The binder covers a patch of the bacterial large ribosomal subunit protein uL23 that is assembled from three separate stretches of chain: the N-terminal segment, the end of a central helix and the C-terminal tail. The patch combines hydrophobic side chains with exposed backbone and a few charged groups. The binder is a nanobody (VHH) of 113 residues, numbered sequentially along its chain rather than by an antibody scheme.

Target sequence: MDLDQVIIKPVITEKSTLIRDKQNKYVFIVDKKADKISIYKAIKNMFNVSPLKINVINVGGKLKRVRYKYGFTSSFKKAVITLKKGDKIAIFEGV

Starting design: DVQLQASGGGSVQAGGSLRLSCVASQNLSRNYLMGWYRQVPGSQRERVALIFRDSTLYAGSVEGRFTISRDNAKNSIYLQMNNLKPEDSAVYYCRAARRNSYWGQGTQVTVSS

Structure prediction before any mutation:
């Protein structure tokens, strides 16, 4: 997998901001086929930091009713990136 | 270092529209998060709209009214602001971030009732 295809977007919510501020953890949506090794390399290449820990969470699609129809939301993969004290990822600044 | 030049501010009446532009001094890769922030004197700078690759994020107060877009050929991002309200009055700053964070100097938007 090309490293440019691994990271899809940052997750910026009240909850993700709290764990960043308290625990130096950063949350991304990543490609469903990405593994921890490719995520590590992508973060290191993209942001010049070396993660201490990477947790991967697979989020399955959910059944929803939209305009009198049923359909599944998209499934996606979250990566929770733990950095050592002193490291940060600048794109999350400016809460 | 990356330099950003924001422009397109001005005075408009409520319900009006403006389009802000931000030009980067060099070609930025798709891996830069870019966006618009705004600040009213005495307050912290707040996030308005972000763009990262094919994904956008908007503040709730502007969703449906503002649209961020990116033109890689012109090294630029834009903020189309429709149905402007007096509470949208602020200095608007563009930002580009990857390993480092870079800010434009800002452009004033004033919306009169």
């Amino acid at each position: 997998m090309d490293l440019d295809q691994v990271i899809i977007k940052p997750v910026i919510t009240e909850k993700s901001t709290l764990i960043r501020d308290k625990q130096n953890k950063y949350v991304f949506i990543v490609d469903k086929k990405a593994d921890k090794i490719s995520i590590y390399k992508a973060i290191k290449n993209m942001f010049n930091v070396s993660p201490l820990k990477i947790n991967v969470i697979n989020v399955g699609g959910k059944l929803k009713r939209v305009r009198y129809k049923y359909g599944f939301t998209s499934s996606f993969k979250k990566a929770v990136i733990t950095l050592k004290k002193g490291d940060k990822i600048a794109i999350f600044e400016g809460v | 270092d990356v330099q950003l030049q924001a422009s397109g501010g001005g005075s408009v009446q409520a319900g009006g529209s403006l389009r802000l532009s931000c030009v980067a001094s060099q070609n930025l890769s798709r891996n830069y998060l870019m966006g618009w922030y705004r600040q009213v004197p005495g307050s912290q700078r707040e996030r308005v709209a972000l763009i990262f690759r094919d994904s956008t994020l908007y503040a709730g107060s502007v969703e449906g009214r503002f649209t961020i877009s990116r033109d890689n050929a012109k090294n630029s991002i834009y903020l189309q602001m429709n149905n402007l309200k007096p509470e949208d009055s602020a200095v608007y700053y563009c930002r580009a971030a990857r390993r480092n964070s870079y800010w434009g100097q800002g452009t004033q938007v004033t919306v009169s009732s």

All structures and changes in binding described here come from computation, and none has been measured.

In the starting design, the binder's CDR2 lies along the target's N-terminal segment, from D4 to I12. CDR1 meets target M46 and I91, while CDR3 spans the target's helix end at N45 to N48 and its tail around A90 to E93. Each trial makes one change to the parent sequence, meaning the best design up to that point, and is compared with it.

Against the parent sequence, R to E at position 98 is predicted to leave a far poorer binder. In the parent, this CDR3 arginine hydrogen-bonds to the backbone of target M46. The variant cannot be placed reliably on the target, so its contacts are unknown. Free carbonyls at the end of a helix generally welcome a positive hydrogen-bond donor, and glutamate probably fails because it offers a negative acceptor instead. R98 stays.

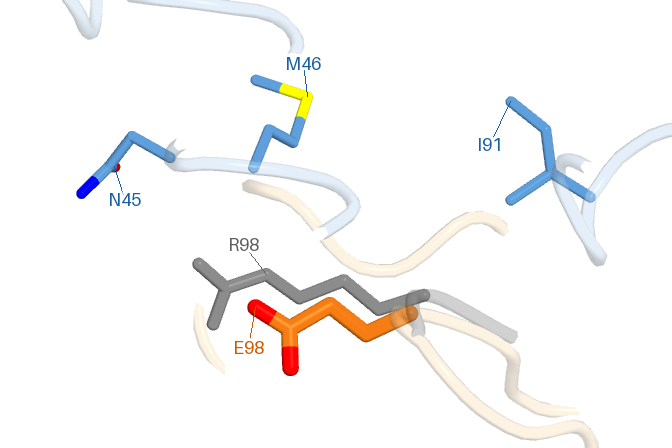
R to E at position 98, with the variant laid onto the parent's pose near target N45, M46 and I91; in all close-ups the old side chain is gray, the new one orange and the target's residues blue. Dashes in these pictures mark polar contacts in a single prediction; only those that persist from model to model count as bonds in the text.

With F to L at position 52, the binder is expected to underperform the parent. F52, in CDR2, rests against the target's strand residues I8, K9 and P10, and the leucine variant yields no dependable model of the complex. Leucine is still hydrophobic but lacks the flat ring, which suggests that shape and size matter on this strand. The change is dropped.

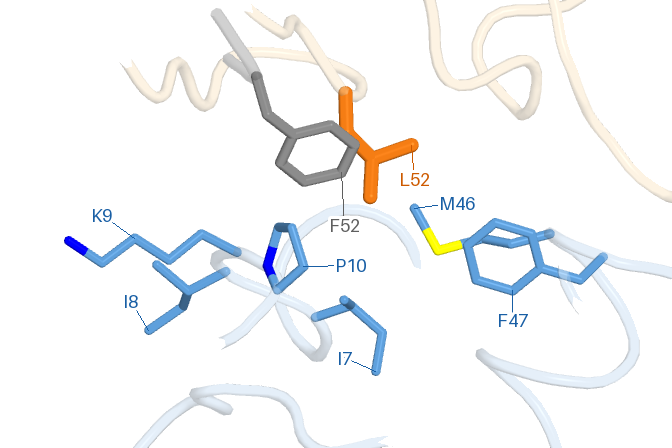
F to L at position 52, with target I7 to P10, M46 and F47.

When F to V at position 52 is applied, modelled binding weakens sharply. Again the position of the binder is uncertain, with nothing to show what replaces the ring's contact with target I8 to P10. Valine is shorter than leucine and fares worse, consistent with a site that needs a large side chain to fill it. F52 is kept.

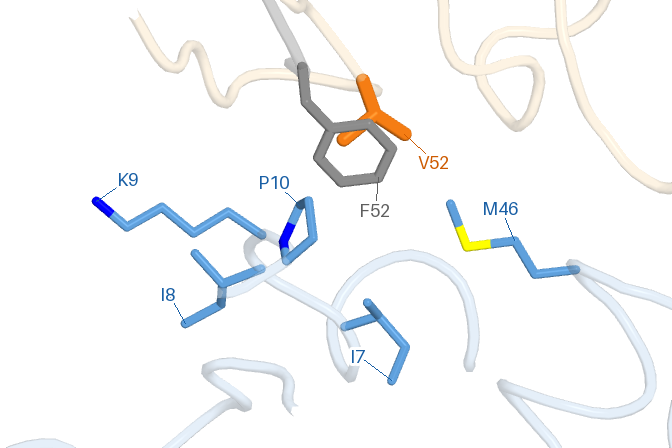
V in place of F at position 52, beside target I7 to P10 and M46.

Predicted affinity following R to G at position 53 turns out lower. This CDR2 arginine hydrogen-bonds to the backbone of target D4 and I7, and the glycine variant has no trustworthy placement. Glycine has no side chain to make those bonds and may also loosen the loop; either could account for the loss. The parent is retained.

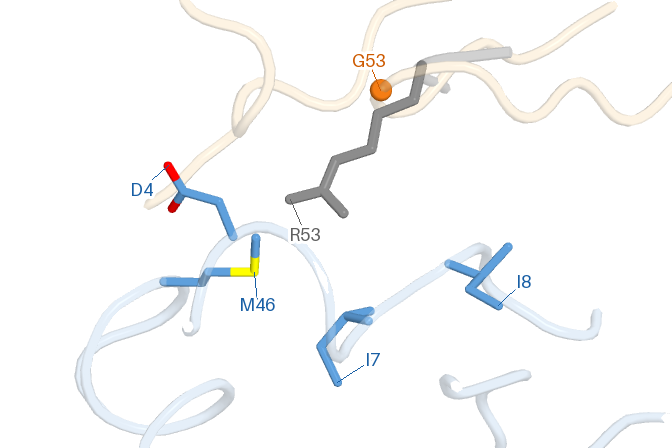
R to G at position 53, with target D4, I7, I8 and M46.

Relative to the parent, N to W at position 100 leaves predicted binding about the same. Both side chains only graze target A90 from CDR3. Elsewhere, binder R30 gains a salt bridge with target D4, and contact with target I91 passes from binder A97 to F52. Position 100 appears to lie at the rim, where a large ring finds little to bury. The change is not adopted.

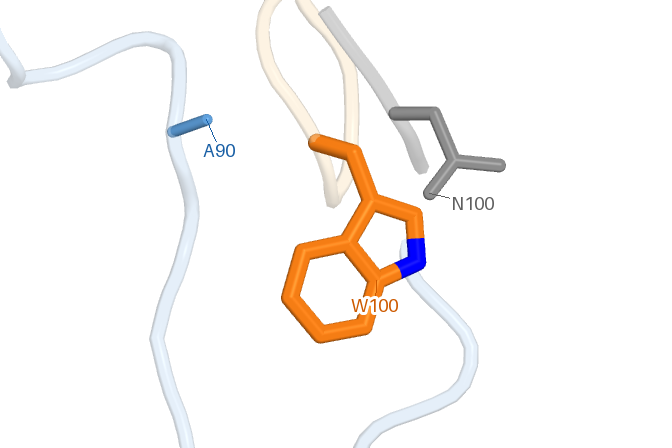
N to W at position 100, next to target A90.

With L to Y at position 57, the binder outperforms the parent in the prediction. The CDR2 leucine lies against target I12. Tyrosine preserves that contact and adds a hydrogen bond to the backbone of target P10, while binder R30 forms a salt bridge with target D4. That bridge also appeared with W100 without a net benefit, so the likelier source of the gain is tyrosine's combination of a hydrophobic ring and a polar tip. The Y57 variant becomes the parent sequence.

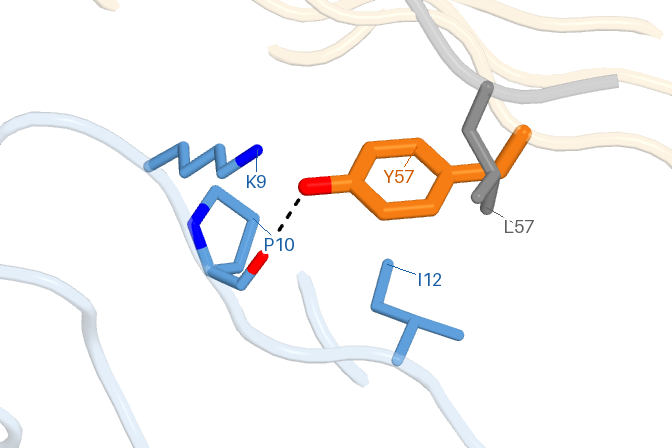
L to Y at position 57, with target K9, P10 and I12.

When A to I at position 97 is applied, the hold on the target should weaken. In the current parent, this CDR3 alanine nestles against target A90 and I91, whereas isoleucine meets only I91. Binder L33 gains contact with target P10, and binder R95 with target A90. However, the salt bridges from binder R30 and R53 to target D4 disappear, as does the Y57 hydrogen bond. The extra bulk plausibly nudges the whole binder out of register, and A97 stays.

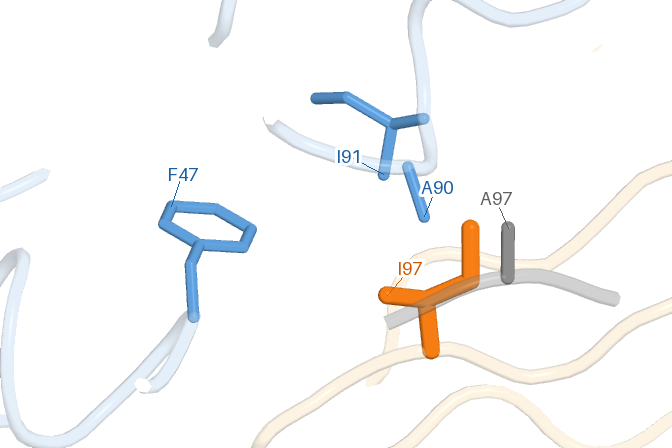
A to I at position 97, with target F47, A90 and I91.

Computed affinity following R to Y at position 30 is lower. The CDR1 arginine forms a salt bridge with target D4, which the uncharged tyrosine merely brushes. The variant also loses the bridge from binder R53 to D4, the Y57 hydrogen bond and the contact of binder R95 with target E93. A positive charge seems to suit this acidic spot and may help steady the contacts around it. R30 is retained.

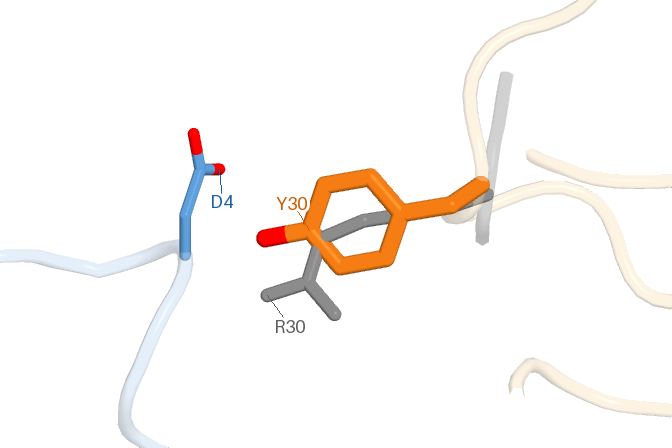
R to Y at position 30, beside target D4.

Against the parent, R to H at position 53 is predicted to give a much poorer binder. Here R53 makes a salt bridge with target D4 as well as its bonds to the backbone of D4 and I7. With histidine, no convincing bound arrangement emerges. Histidine is shorter and mostly neutral, so this result and the glycine one both point to a need for arginine's reach and charge. The change is discarded.

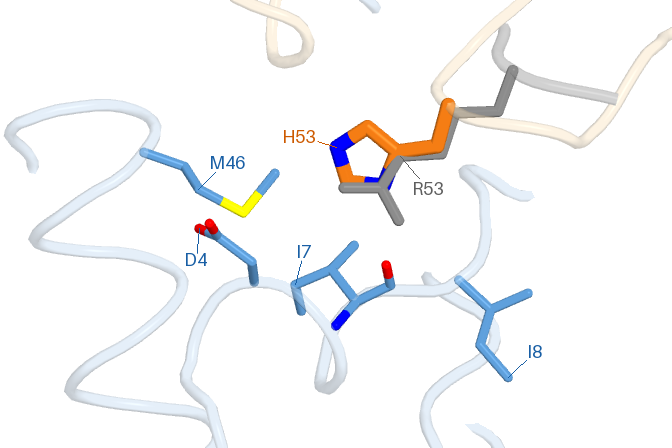
R to H at position 53, with target D4, I7, I8 and M46.

With S to R at position 101, the binder is predicted to outperform the parent by a wide margin. The CDR3 serine only skims target A90. Arginine lies along target A90 and E93 and hydrogen-bonds to the backbone of G94. Binder R95 gives up its salt bridge and close contact with target E93 but gains a bond to the backbone of I91. Framework W103 now meets target V95, while binder A97 loses touch with target A90. The long side chain appears to secure the target's tail, more than repaying those losses. R101 joins Y57 in the parent sequence.

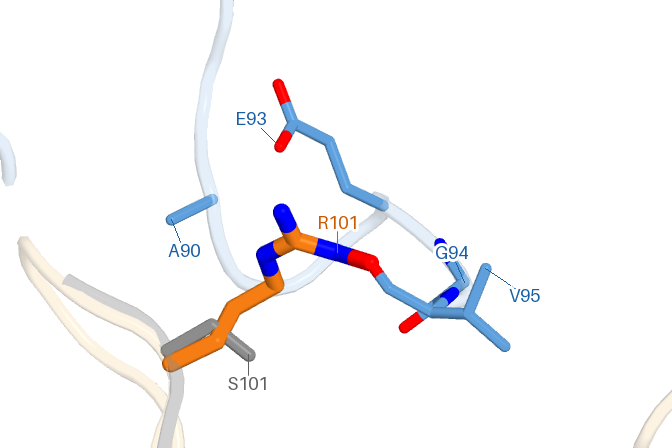
S to R at position 101, with target A90, E93, G94 and V95.

When A to V at position 97 is applied, binding is expected to weaken greatly. Valine touches target A90 as well as I91, which the alanine already contacts, and binder R30 moves against target D4. Yet binder R95 loses its bonds to the backbone of A90 and I91, and Y57 leaves target I12. Like isoleucine, valine branches close to the backbone, and both probably crowd a tight spot at the expense of contacts elsewhere. Alanine remains.

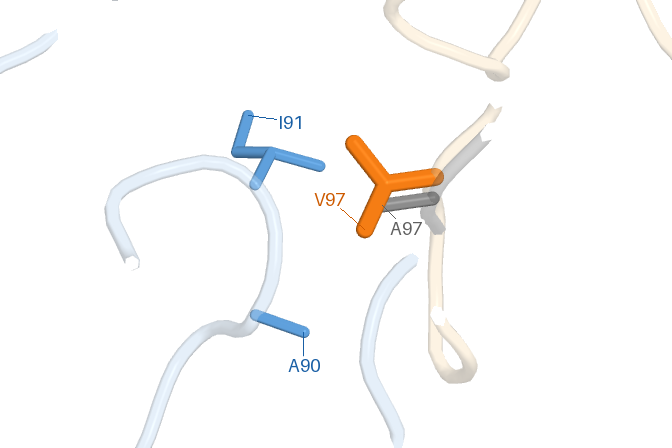
A to V at position 97, against target A90 and I91.

Modelled affinity following R to E at position 101 comes out lower. Arginine's contacts with target A90 and E93 and its bond to G94 give way to a faint touch on G94. The framework contacts shift too: binder R45 and W103 lose target V95, binder Y37 meets G94 and V95, and binder R47 bonds to the backbone of target F92. Glutamate cannot donate the lost hydrogen bond and may be repelled by target E93, and the new contacts apparently do not make up for it. R101 is kept.

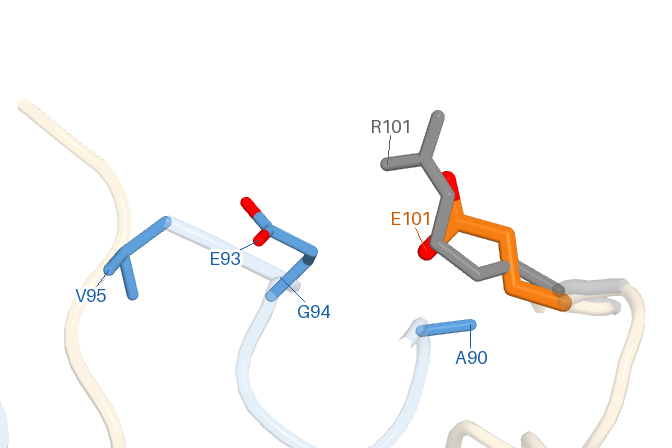
R to E at position 101, with target A90, E93, G94 and V95.

Compared with the parent, R to T at position 99 is predicted to leave binding essentially unchanged. The CDR3 arginine hydrogen-bonds to the backbone of target N45 and touches F47 and N48, while threonine keeps only the F47 contact. The lost interactions seem to be worth little, perhaps because they are exposed to water. With no gain, the parent keeps R99.

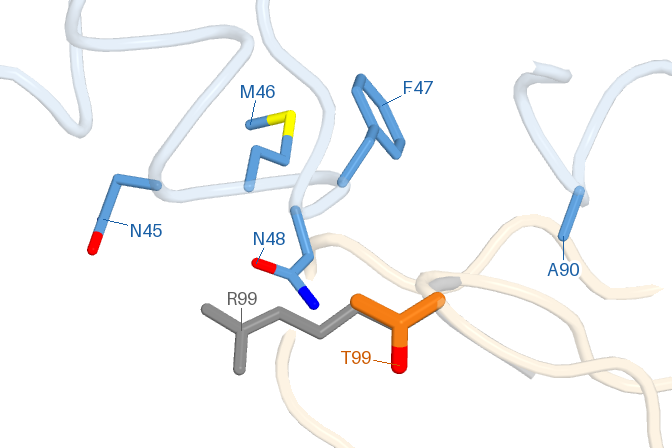
R to T at position 99, with target N45 to N48 and A90.

With L to R at position 33, the binder is expected to fall far short of the parent. L33, in CDR1, sits against target I91, and the arginine variant cannot be positioned with any certainty. Forcing a long, charged group into a hydrophobic contact is the probable cause. Leucine stays.

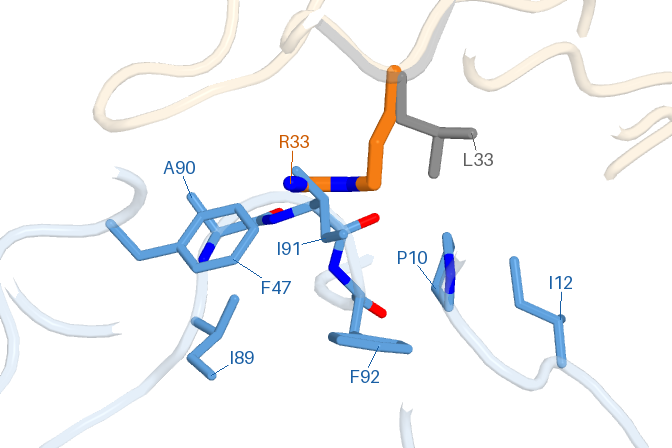
R in place of L at position 33, with the variant laid onto the parent's pose among target P10, I12, F47 and I89 to F92.

When S to D at position 55 is applied, binding should persist at about the same strength. The CDR2 serine touches target K9, and aspartate keeps that contact while adding a salt bridge to it. A surface charge pair often gains little more than it costs to strip water from its partners, which may be the case here. The change is not carried forward.

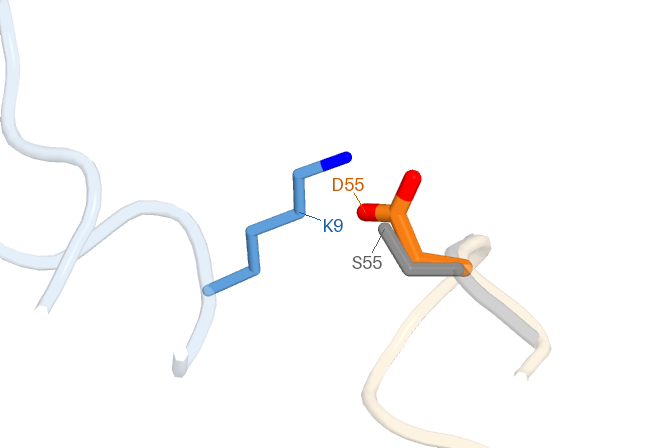
S to D at position 55, next to target K9.

Predicted affinity following R to H at position 101 is far lower. Histidine retains the contact with target A90 but reaches neither E93 nor G94. The bonds from binder Y57 to target P10 and from binder R95 to target I91 are lost too. Because histidine costs more than the negative glutamate does, charge alone cannot explain this position. Serine, glutamate and histidine are all shorter than arginine, so reach to the G94 backbone probably matters. R101 remains.

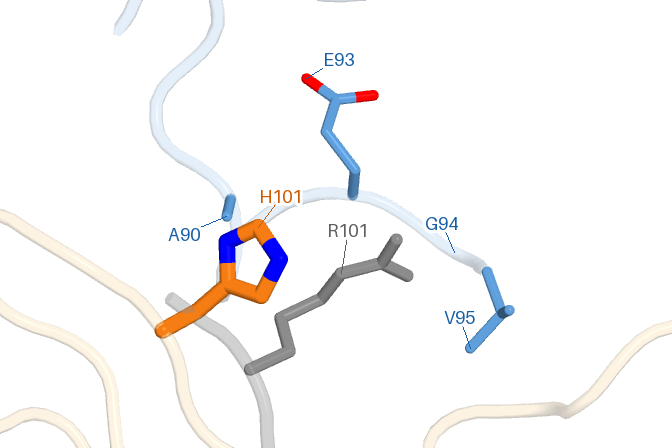
R to H at position 101, with target A90, E93, G94 and V95.

The best design overall carries L to Y at position 57 and S to R at position 101. It is predicted to bind far better than the starting design, although its modelled interface is only moderately certain.

Final design: DVQLQASGGGSVQAGGSLRLSCVASQNLSRNYLMGWYRQVPGSQRERVALIFRDSTYYAGSVEGRFTISRDNAKNSIYLQMNNLKPEDSAVYYCRAARRNRYWGQGTQVTVSS

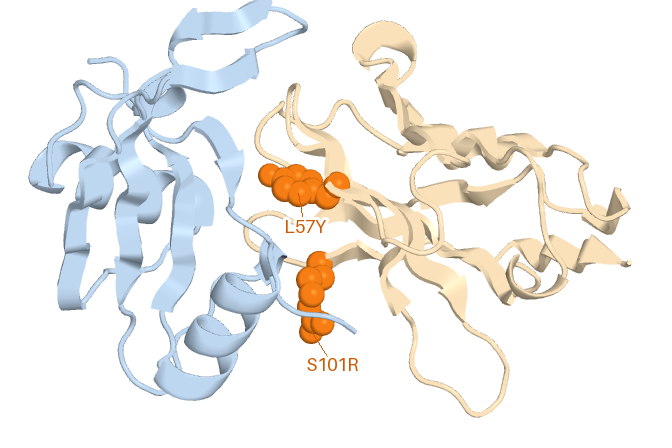
The whole final complex, with the target pale blue, the binder pale orange and the side chains that differ from the start as orange spheres.

For this target, the predictions favor long, positive hydrogen-bond donors facing exposed backbone. Binder R53 serves target D4 and I7, R98 serves M46, and R101 serves G94, while R30 pairs with the charge of D4. Binder R95 also bonds to the backbone of the target's tail, though it was never varied. Along the target's N-terminal segment the predictions favor aromatic rings: F52 over K9 and P10, and Y57 against I12 with a bond to the P10 backbone. Target I91 is best met by a hydrophobic residue at binder position 33 and a small one at 97.

The changes to avoid, by the same predictions, are acidic residues at binder positions 98 and 101, shorter substitutes for arginine at 53 and 101, loss of the charge at 30, smaller aliphatic residues at 52, branched bulk at 97 and arginine at 33. Positions 55, 99 and 100 each tolerate the one substitution tried, and appear to have less say in binding.